# A nanobody on the strand face of primosomal replication protein N

The site poses a mixed chemical problem. Short aliphatic and small polar side chains sit on exposed strands, interspersed with acidic and basic residues, and flanked by loops carrying a methionine, a glutamine and more charge. A binder has to cover the greasy patches without burying the charges unanswered. The target is primosomal replication protein N from Betaproteobacteria, possibly one domain of it, and the binder is a nanobody. Every structure here, and every gain, loss or lack of change, is a computed estimate, not a laboratory measurement.

Target sequence: MSRNTVVLSGTLIAREDLRHTPAGMPALNFRIGHASEQVEAGRPRSVTLEIDGVALGEVAEKLSRTPMQGEYSFQGFLALRSRQSRLPVMHVNSFELNRG

Starting nanobody: QVKLQQSGGGLVQPGGSLRLSCAASESIEGVILYGWYRQAPGNQRELVATISGTGFLNYADSVKGRFTISRDNAKNTVYLQMNNLEPGDTAVYYCNLLLFKLGKKVQTYWGQGTQVTVSS

Predicted complex (target, then binder):
């Protein structure tokens, strides 16, 4: 069985208003900003990235009320924005506050 | 410790313009987000505009088309150009900086606040 699981620490750098699908499912589009230091091939490397996120259901509702200045651990999977896009979007299915 | 020094506020007539500035006390690496927020008496502080480290822009609906956030990295400064000001824009404006420091959590800094008053 193929795996597609991503864990990413970051901040909410942008967030749209909470919306609902025609079926009544809450939906939220947002953007995650990430920065860290990693080791790659034995060498330290600073990493920054920004990625669009989407959440559905209860997670969307919770993220719509979540403070933007906090740092969170996001968990979910990657998919293309659409069949015609080459841009990945992180589909967030859970998150928690990073304590530090 | 990074300090954010704000300037550029004041009293202006409706339809007027102001430019707010927010200068960081030192060269900033690891910027995640610059932001402008505002708070009117009796209200919660609300987001006005943000610009990310890669230049992604976000504006509150109430200011879209009238306000422009920008940055000058050489001066470690972020700006808010406010055009066509309305009485509803009256508030204390705060700049905000989120940055990453090596070996630490994301750090958050706030400016001291700048009063903007729009009245005839």

Residues are numbered sequentially along each chain, not by an antibody scheme. In the starting model, binder L33 in CDR1 covers target I13. CDR2 reaches target E50 through S52 and T54, while F56 lies over target A14 and R31. In CDR3, L98 meets target T11, F100 covers A35 and S36, and L102 leans on E37. Each variant below is compared with the baseline, meaning the best design so far.

## CDR1 and the turn of CDR2, over I13 and E50

The first variant carries L33->V, in CDR1. Predicted affinity rises sharply, and V33 enters the baseline. The shorter side chain still covers target I13. Around it, T50 now hydrogen-bonds to the backbone of I13, N58 to the backbone of R15, and N96 gains contact with Q69. Perhaps the smaller residue leaves its neighbours more room to settle.

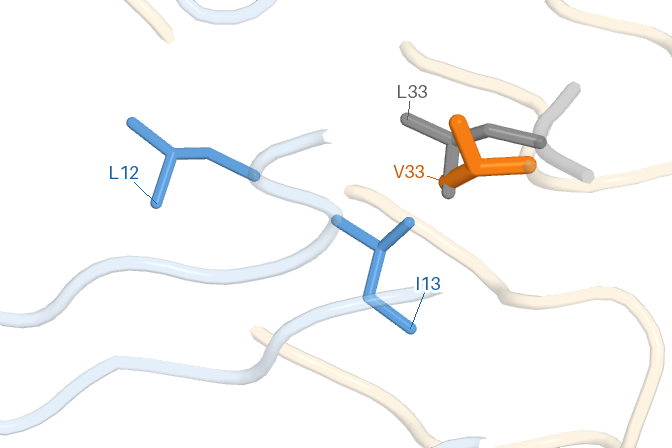
L33->V beside target residues L12 and I13, with the old side chain in gray, the new one in orange and the target in blue. In every panel, a dashed line is a polar contact in that particular model; the text follows the consensus of the predictions, so the two can differ.

The next variant combines V33->Y + S52->Y + G53->S + F100->I. Predicted binding is greatly reduced, and the baseline is kept. V33 had covered I13, S52 had hydrogen-bonded to E50, and F100 had covered A35 and S36; now the model finds no dependable placement for the binder. Two bulky tyrosines replacing small residues may crowd the site, but the four mutations cannot be separated.

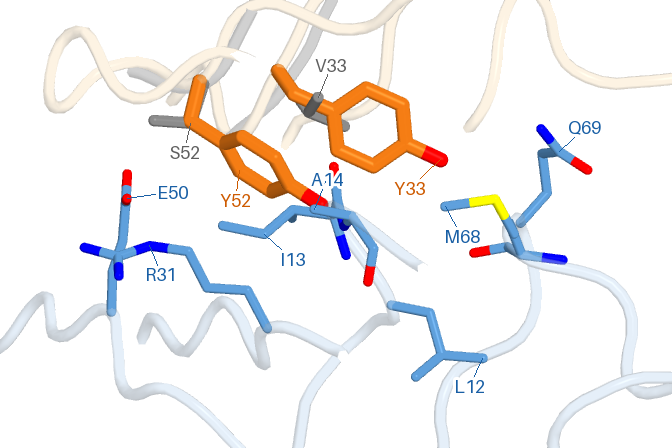
V33->Y and S52->Y near target residues I13, A14, R31, E50 and Q69, with the variant laid onto the earlier design's pose.

G53->P changes a single CDR2 residue. The modelled interface deteriorates badly, so G53 remains. Glycine makes only marginal contact with target E50, so little direct interaction is at stake, yet the variant has no reliable docked arrangement. A likely reason is that proline's ring restricts a loop that glycine leaves flexible.

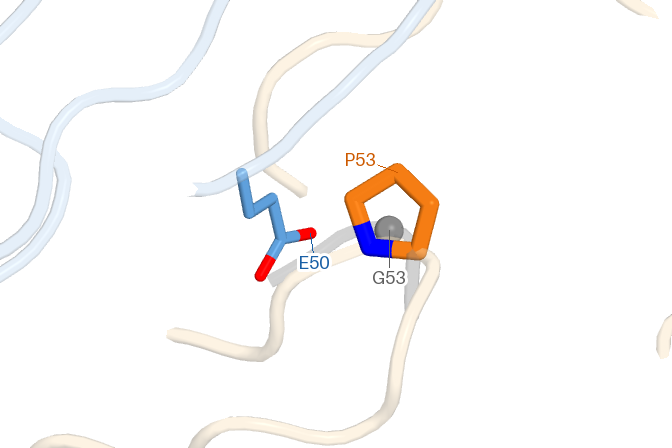
G53->P beside target residue E50.

## Q69, E50 and the two ends of CDR3

N96->V falls at the start of CDR3. It comes out far behind in the prediction and is not carried forward. N96 hydrogen-bonds to target Q69 and rests against it; V96 holds no steady contact. Hydrogen bonds from Y37 to Q69, T50 to I13 and N58 to R15 vanish too, while G53 gains a backbone hydrogen bond to E50 and F100 reaches E37. Valine's side chain cannot hydrogen-bond, which probably explains the loss at Q69.

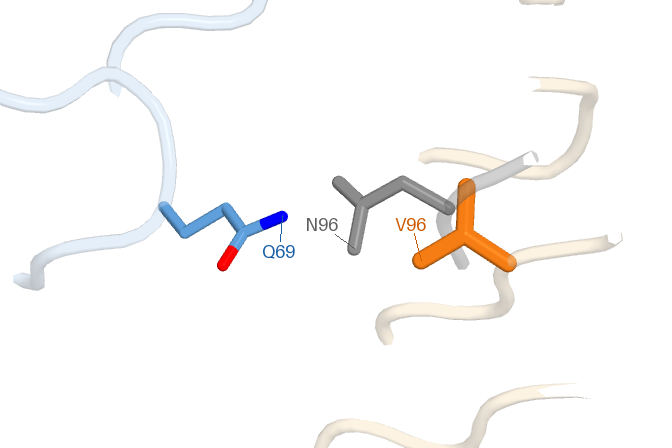
N96->V beside target residue Q69.

S52->A trims a CDR2 side chain. Predicted affinity falls, though not drastically, and S52 stays in the baseline. Serine's hydrogen bond to target E50 disappears, leaving A52 to graze I13 and E50. Losing a polar group next to an acidic residue is a plausible cause.

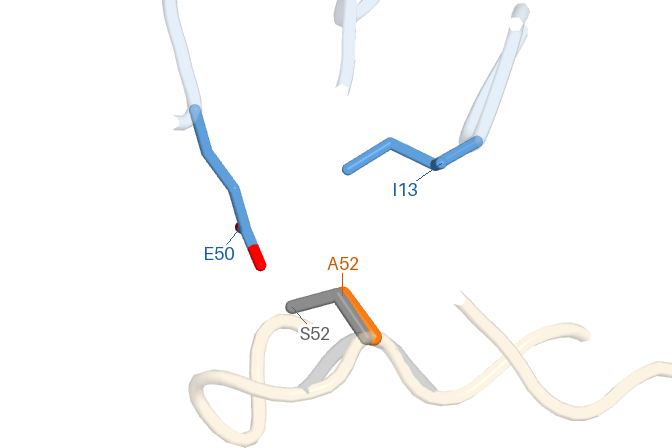
S52->A near target residues I13 and E50.

F56->H + F100->V alters CDR2 and CDR3 together. The modelled interaction becomes much weaker, and both phenylalanines are retained. H56 still touches target R31 but loses A14, while V100 leaves A35 and S36 for T11. N58 loses its hydrogen bond to R15, and N96 loses its contacts with Q69. Less hydrophobic aromatic surface may contribute, but the pair does not show which mutation matters more.

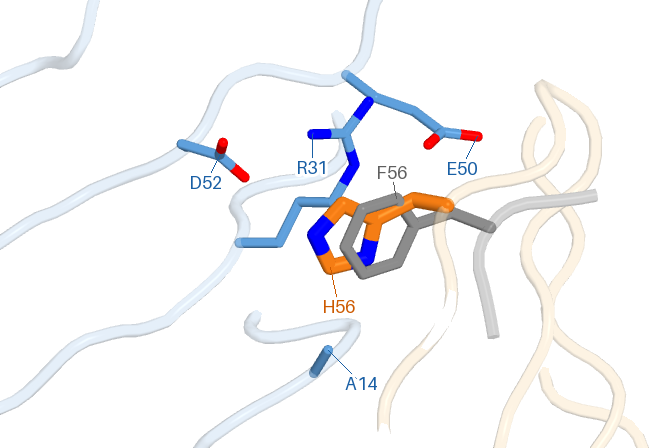
F56->H near target residues A14, R31, E50 and D52.

T108->H sits at the far end of CDR3. Predicted binding drops steeply, so the threonine is kept. T108 rests against target Q69; with histidine there, no trustworthy pose emerges. The larger ring may not fit the space threonine fills.

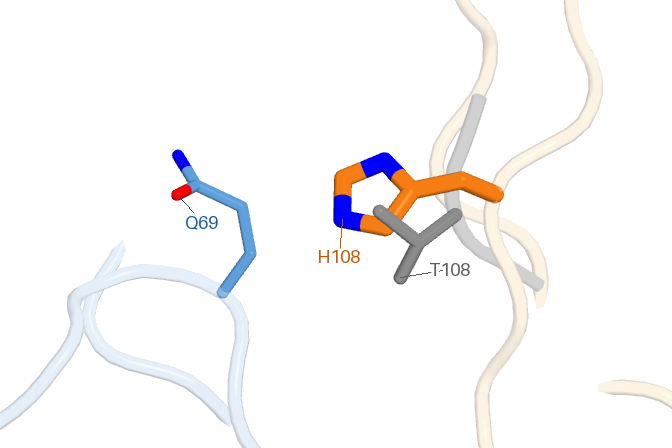
T108->H beside target residue Q69.

S52->G returns to the CDR2 serine, this time removing the side chain entirely. The prediction falls a long way, further than with alanine, and the baseline is unchanged. Again the hydrogen bond to target E50 is forfeited, but here the docked arrangement is lost as well. Glycine's extra flexibility may add to the missing polar contact.

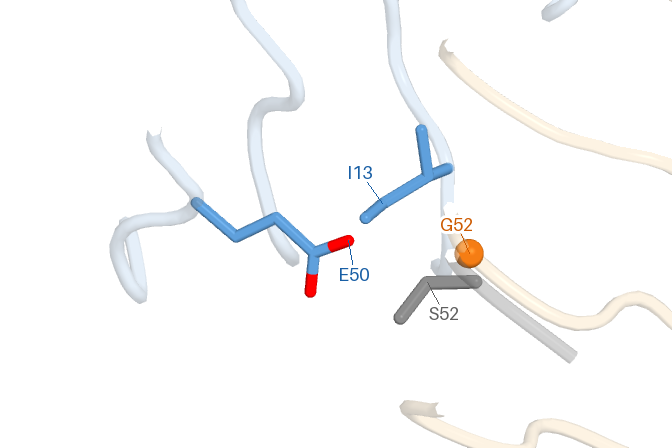
S52->G near target residues I13 and E50.

## The loops together: I13, R31 and A35

I32->F + T54->E + L98->F + F100->T spans all three CDRs. The variant comes out behind in the prediction, by a moderate margin, and none of it is adopted. E54 gains a salt bridge with target R31 but also brings its negative charge close to E50. F98 keeps T11 and Q69 and adds I13, whereas F32 and T100 have no steady contact, so A35 and S36 lose their aromatic cover. The whole pose shifts, dropping Y37's hydrogen bond to Q69 and T50's to I13. Repulsion at E50 may offset the new salt bridge, though the mutations are not isolated.

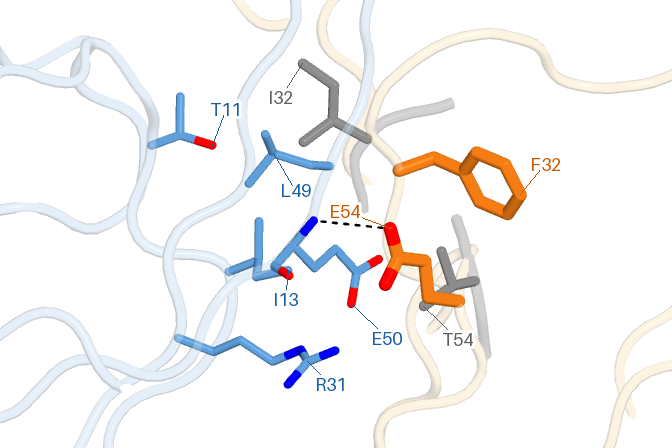
I32->F and T54->E near target residues T11, I13, R31 and E50.

T50->L + N96->Y pairs CDR2 with CDR3. Predicted affinity falls heavily, and both original residues stay. L50 loses the hydrogen bond to the backbone of target I13 and finds no steady contact; Y96 still covers Q69 but no longer hydrogen-bonds to it. I32 gains contact with G33 and A35, and N58 switches its hydrogen bond from R15 to I13. Leucine cannot replace threonine's polar contact, a probable part of the cost.

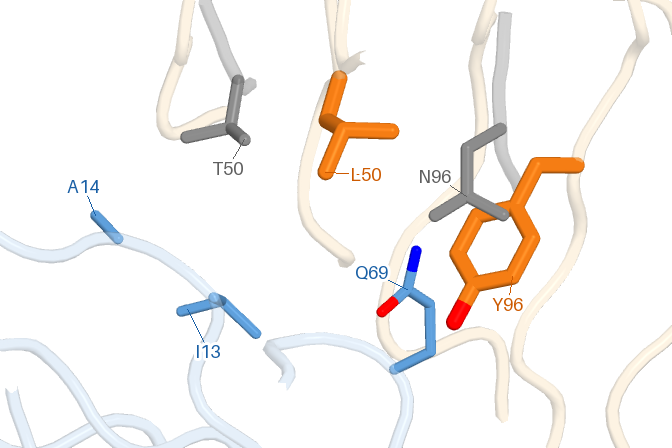
T50->L and N96->Y near target residues I13, A14 and Q69.

S52->A + T54->S + F100->W + K105->R touches both CDR2 and CDR3. Predicted binding is improved, and all four mutations join the baseline. A52 again lacks the hydrogen bond to target E50, but S54 keeps both its side-chain and backbone hydrogen bonds there. W100 covers A35 and S36 as phenylalanine did, and R105 hydrogen-bonds to the backbone of N98 while lying against R99. Tryptophan's larger aromatic surface may help, but the gain belongs to the set. S52->A falls behind when tested alone on the earlier baseline.

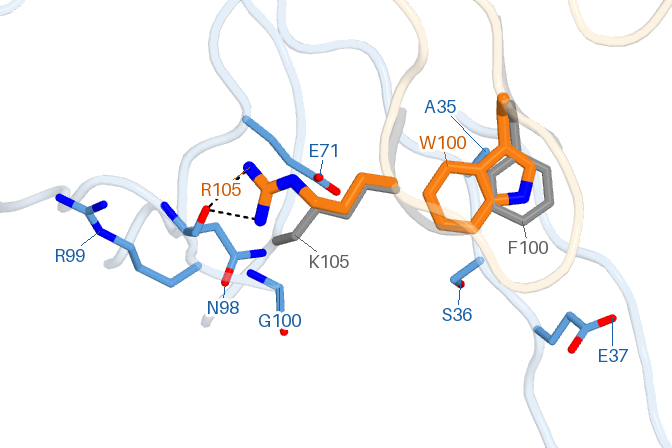
F100->W and K105->R near target residues A35, S36, E37, N98 and R99.

T50->K + F56->Y + L98->M + V106->L follows. The modelled interface collapses in the prediction, and the baseline stands. T50 had bonded to I13's backbone, F56 had covered target A14 and R31, and L98 and V106 had both met T11. None of these contacts can be traced in the variant, which lacks a dependable pose. Lysine places a positive charge near hydrophobic I13, one possible problem among four inseparable changes.

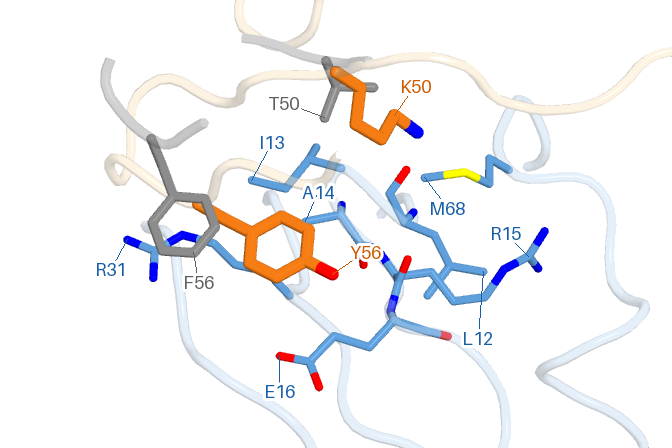
T50->K and F56->Y near target residues I13, A14, R15 and R31, with the variant laid onto the earlier design's pose.

## CDR1 and CDR2 again, with CDR3 at E37

I32->L + S54->A joins a subtle change of shape to the loss of a hydroxyl. Predicted affinity drops severely, and neither mutation is kept. I32 only skims target T11 and I13, but S54 hydrogen-bonds to E50 through both side chain and backbone. The variant yields no convincing placement. Alanine cannot make the side-chain bond, a likely contributor.

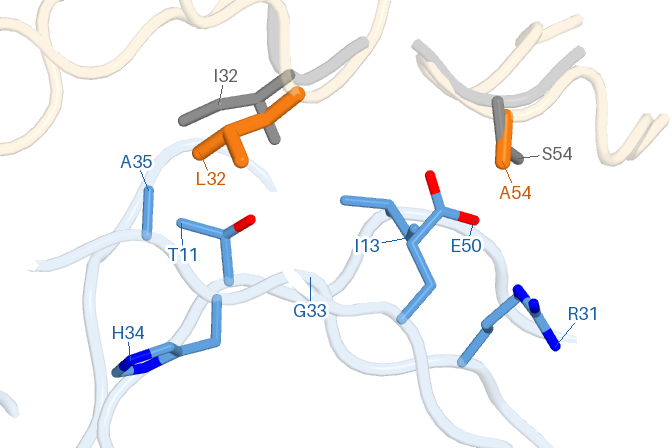
I32->L and S54->A near target residues T11, I13, A35 and E50.

I32->L + L102->R keeps the CDR1 change but pairs it with a charge in CDR3. The modelled interaction gets stronger, and both mutations enter the baseline. R102 still covers target E37 and now forms a salt bridge with it, a natural match of opposite charges. L32 grazes a wider set of residues, including H34 and A35, and A52 settles against I13. The mutations share the gain, but I32->L is evidently tolerated here, which makes S54->A the likelier culprit in the preceding variant.

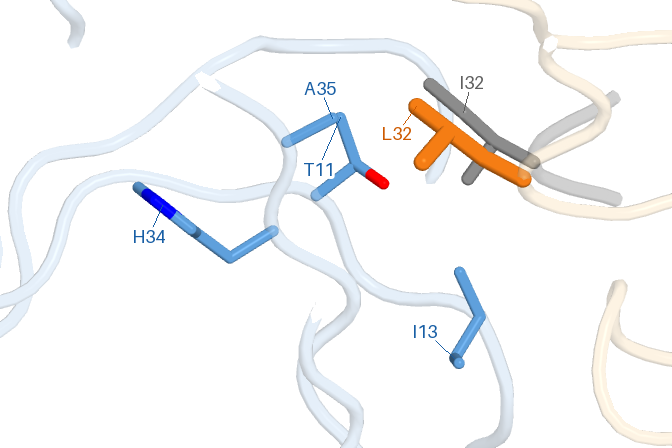
I32->L near target residues T11, I13, H34 and A35.

T50->V + R105->H + V106->S + T108->Q modifies CDR2 and the later part of CDR3. Predicted binding is much reduced, and the baseline is untouched. At stake are T50's hydrogen bond to I13's backbone, R105's to the backbone of target R99, V106's contacts with T11 and E71, and T108's with Q69. The model offers no reliable replacement for them. Valine lacks threonine's hydroxyl and serine is less hydrophobic than valine, but individual effects remain unresolved.

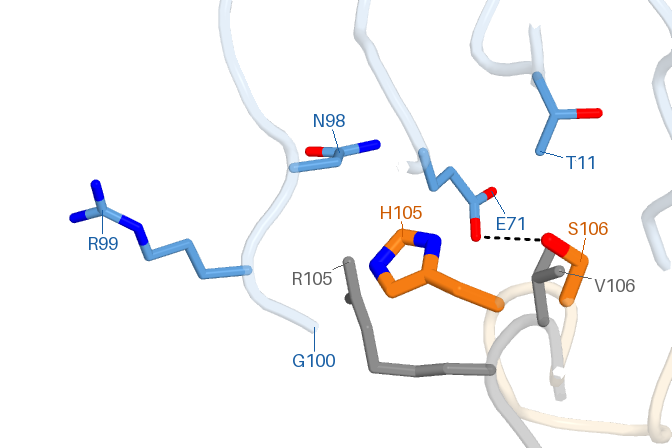
R105->H and V106->S near target residues T11, E71, N98, R99 and G100.

L32->M + G53->T + N96->R + R102->F comes next. It lands far behind in the prediction, and nothing is carried forward. N96's hydrogen bond to target Q69 and R102's salt bridge with E37 both belong to the baseline, and the variant has no settled pose to preserve them. Phenylalanine cannot neutralise E37, which may account for part of the fall.

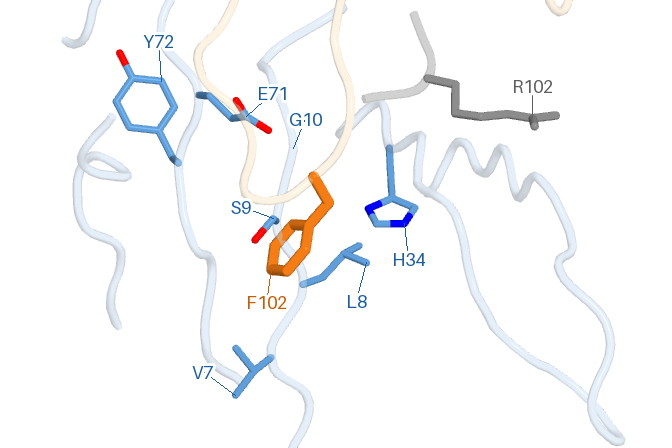
R102->F near target residues H34, E71 and Y72, with the variant laid onto the earlier design's pose.

L32->I + F56->Y + W100->L + R102->P again spans all three CDRs. The modelled interface deteriorates markedly, and the baseline survives intact. Y56 retains target A14 and R31, and P102 touches a broad stretch from A35 to T48, but the salt bridge with E37 is gone. L100 moves from A35, S36 and E37 to T11, G33 and H34. T50's hydrogen bond to I13 and S54's backbone bond to E50 also disappear. Losing the charge pair probably hurts, though the combination hides each mutation's share.

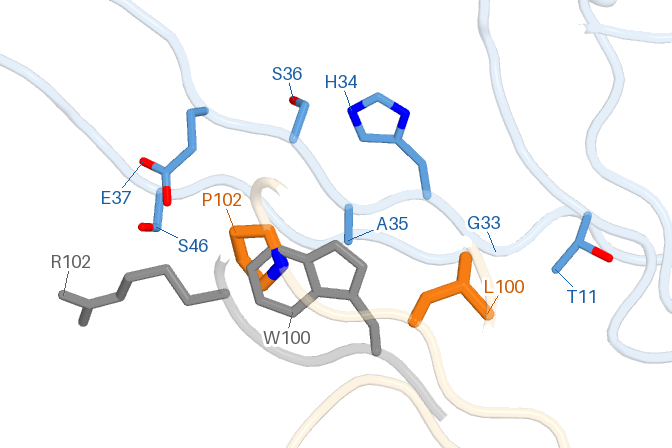
W100->L and R102->P near target residues T11, H34, A35, S36 and E37, with the old binder laid onto the new pose.

## The complete interface

The best design is the one that gained I32->L + L102->R. Relative to the start it also carries L33->V, S52->A, T54->S, F100->W and K105->R, and its predicted binding is far better.

Final nanobody: QVKLQQSGGGLVQPGGSLRLSCAASESIEGVLVYGWYRQAPGNQRELVATIAGSGFLNYADSVKGRFTISRDNAKNTVYLQMNNLEPGDTAVYYCNLLLWKRGKRVQTYWGQGTQVTVSS

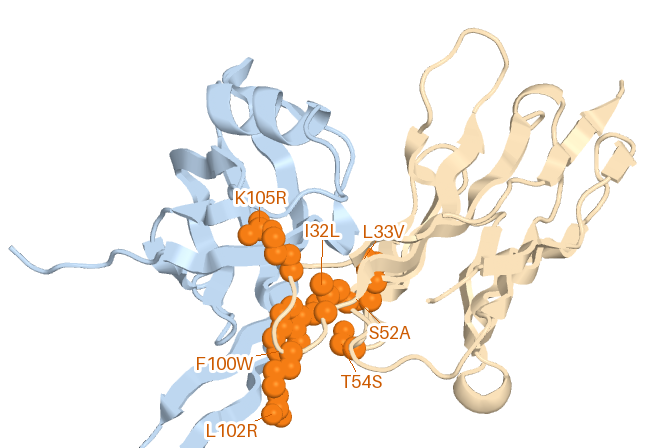
The whole final complex, with the target in pale blue, the binder in pale orange and the side chains that differ from the start as orange spheres.

## What this target wants from a binder

The predictions favor a compact aliphatic residue at binder position 33, where valine outperforms leucine over target I13. Next to it, position 50 wants threonine's hydrogen bond to I13's backbone; leucine, lysine and valine all appear in losing combinations. Position 54 favors a small hydroxyl side chain facing E50, with alanine and glutamate both doubtful. Position 52 depends on context: alanine loses alone but is accepted within a winning set, while glycine fares worse. G53 is best left alone, since proline is strongly disfavored by itself.

In CDR3, asparagine at 96 suits Q69, and valine there is clearly unfavorable. A large aromatic at 100 suits A35 and S36, while arginine at 102 answers E37's charge. Arginine at 105, V106 and T108 complete the favored arrangement, and histidine at 108 is a poor choice even alone. F56 and L98 also look worth keeping, although their replacements were tested only in combinations. One unresolved weakness is binder D61, which sits close to the like-charged target D17 and was never varied.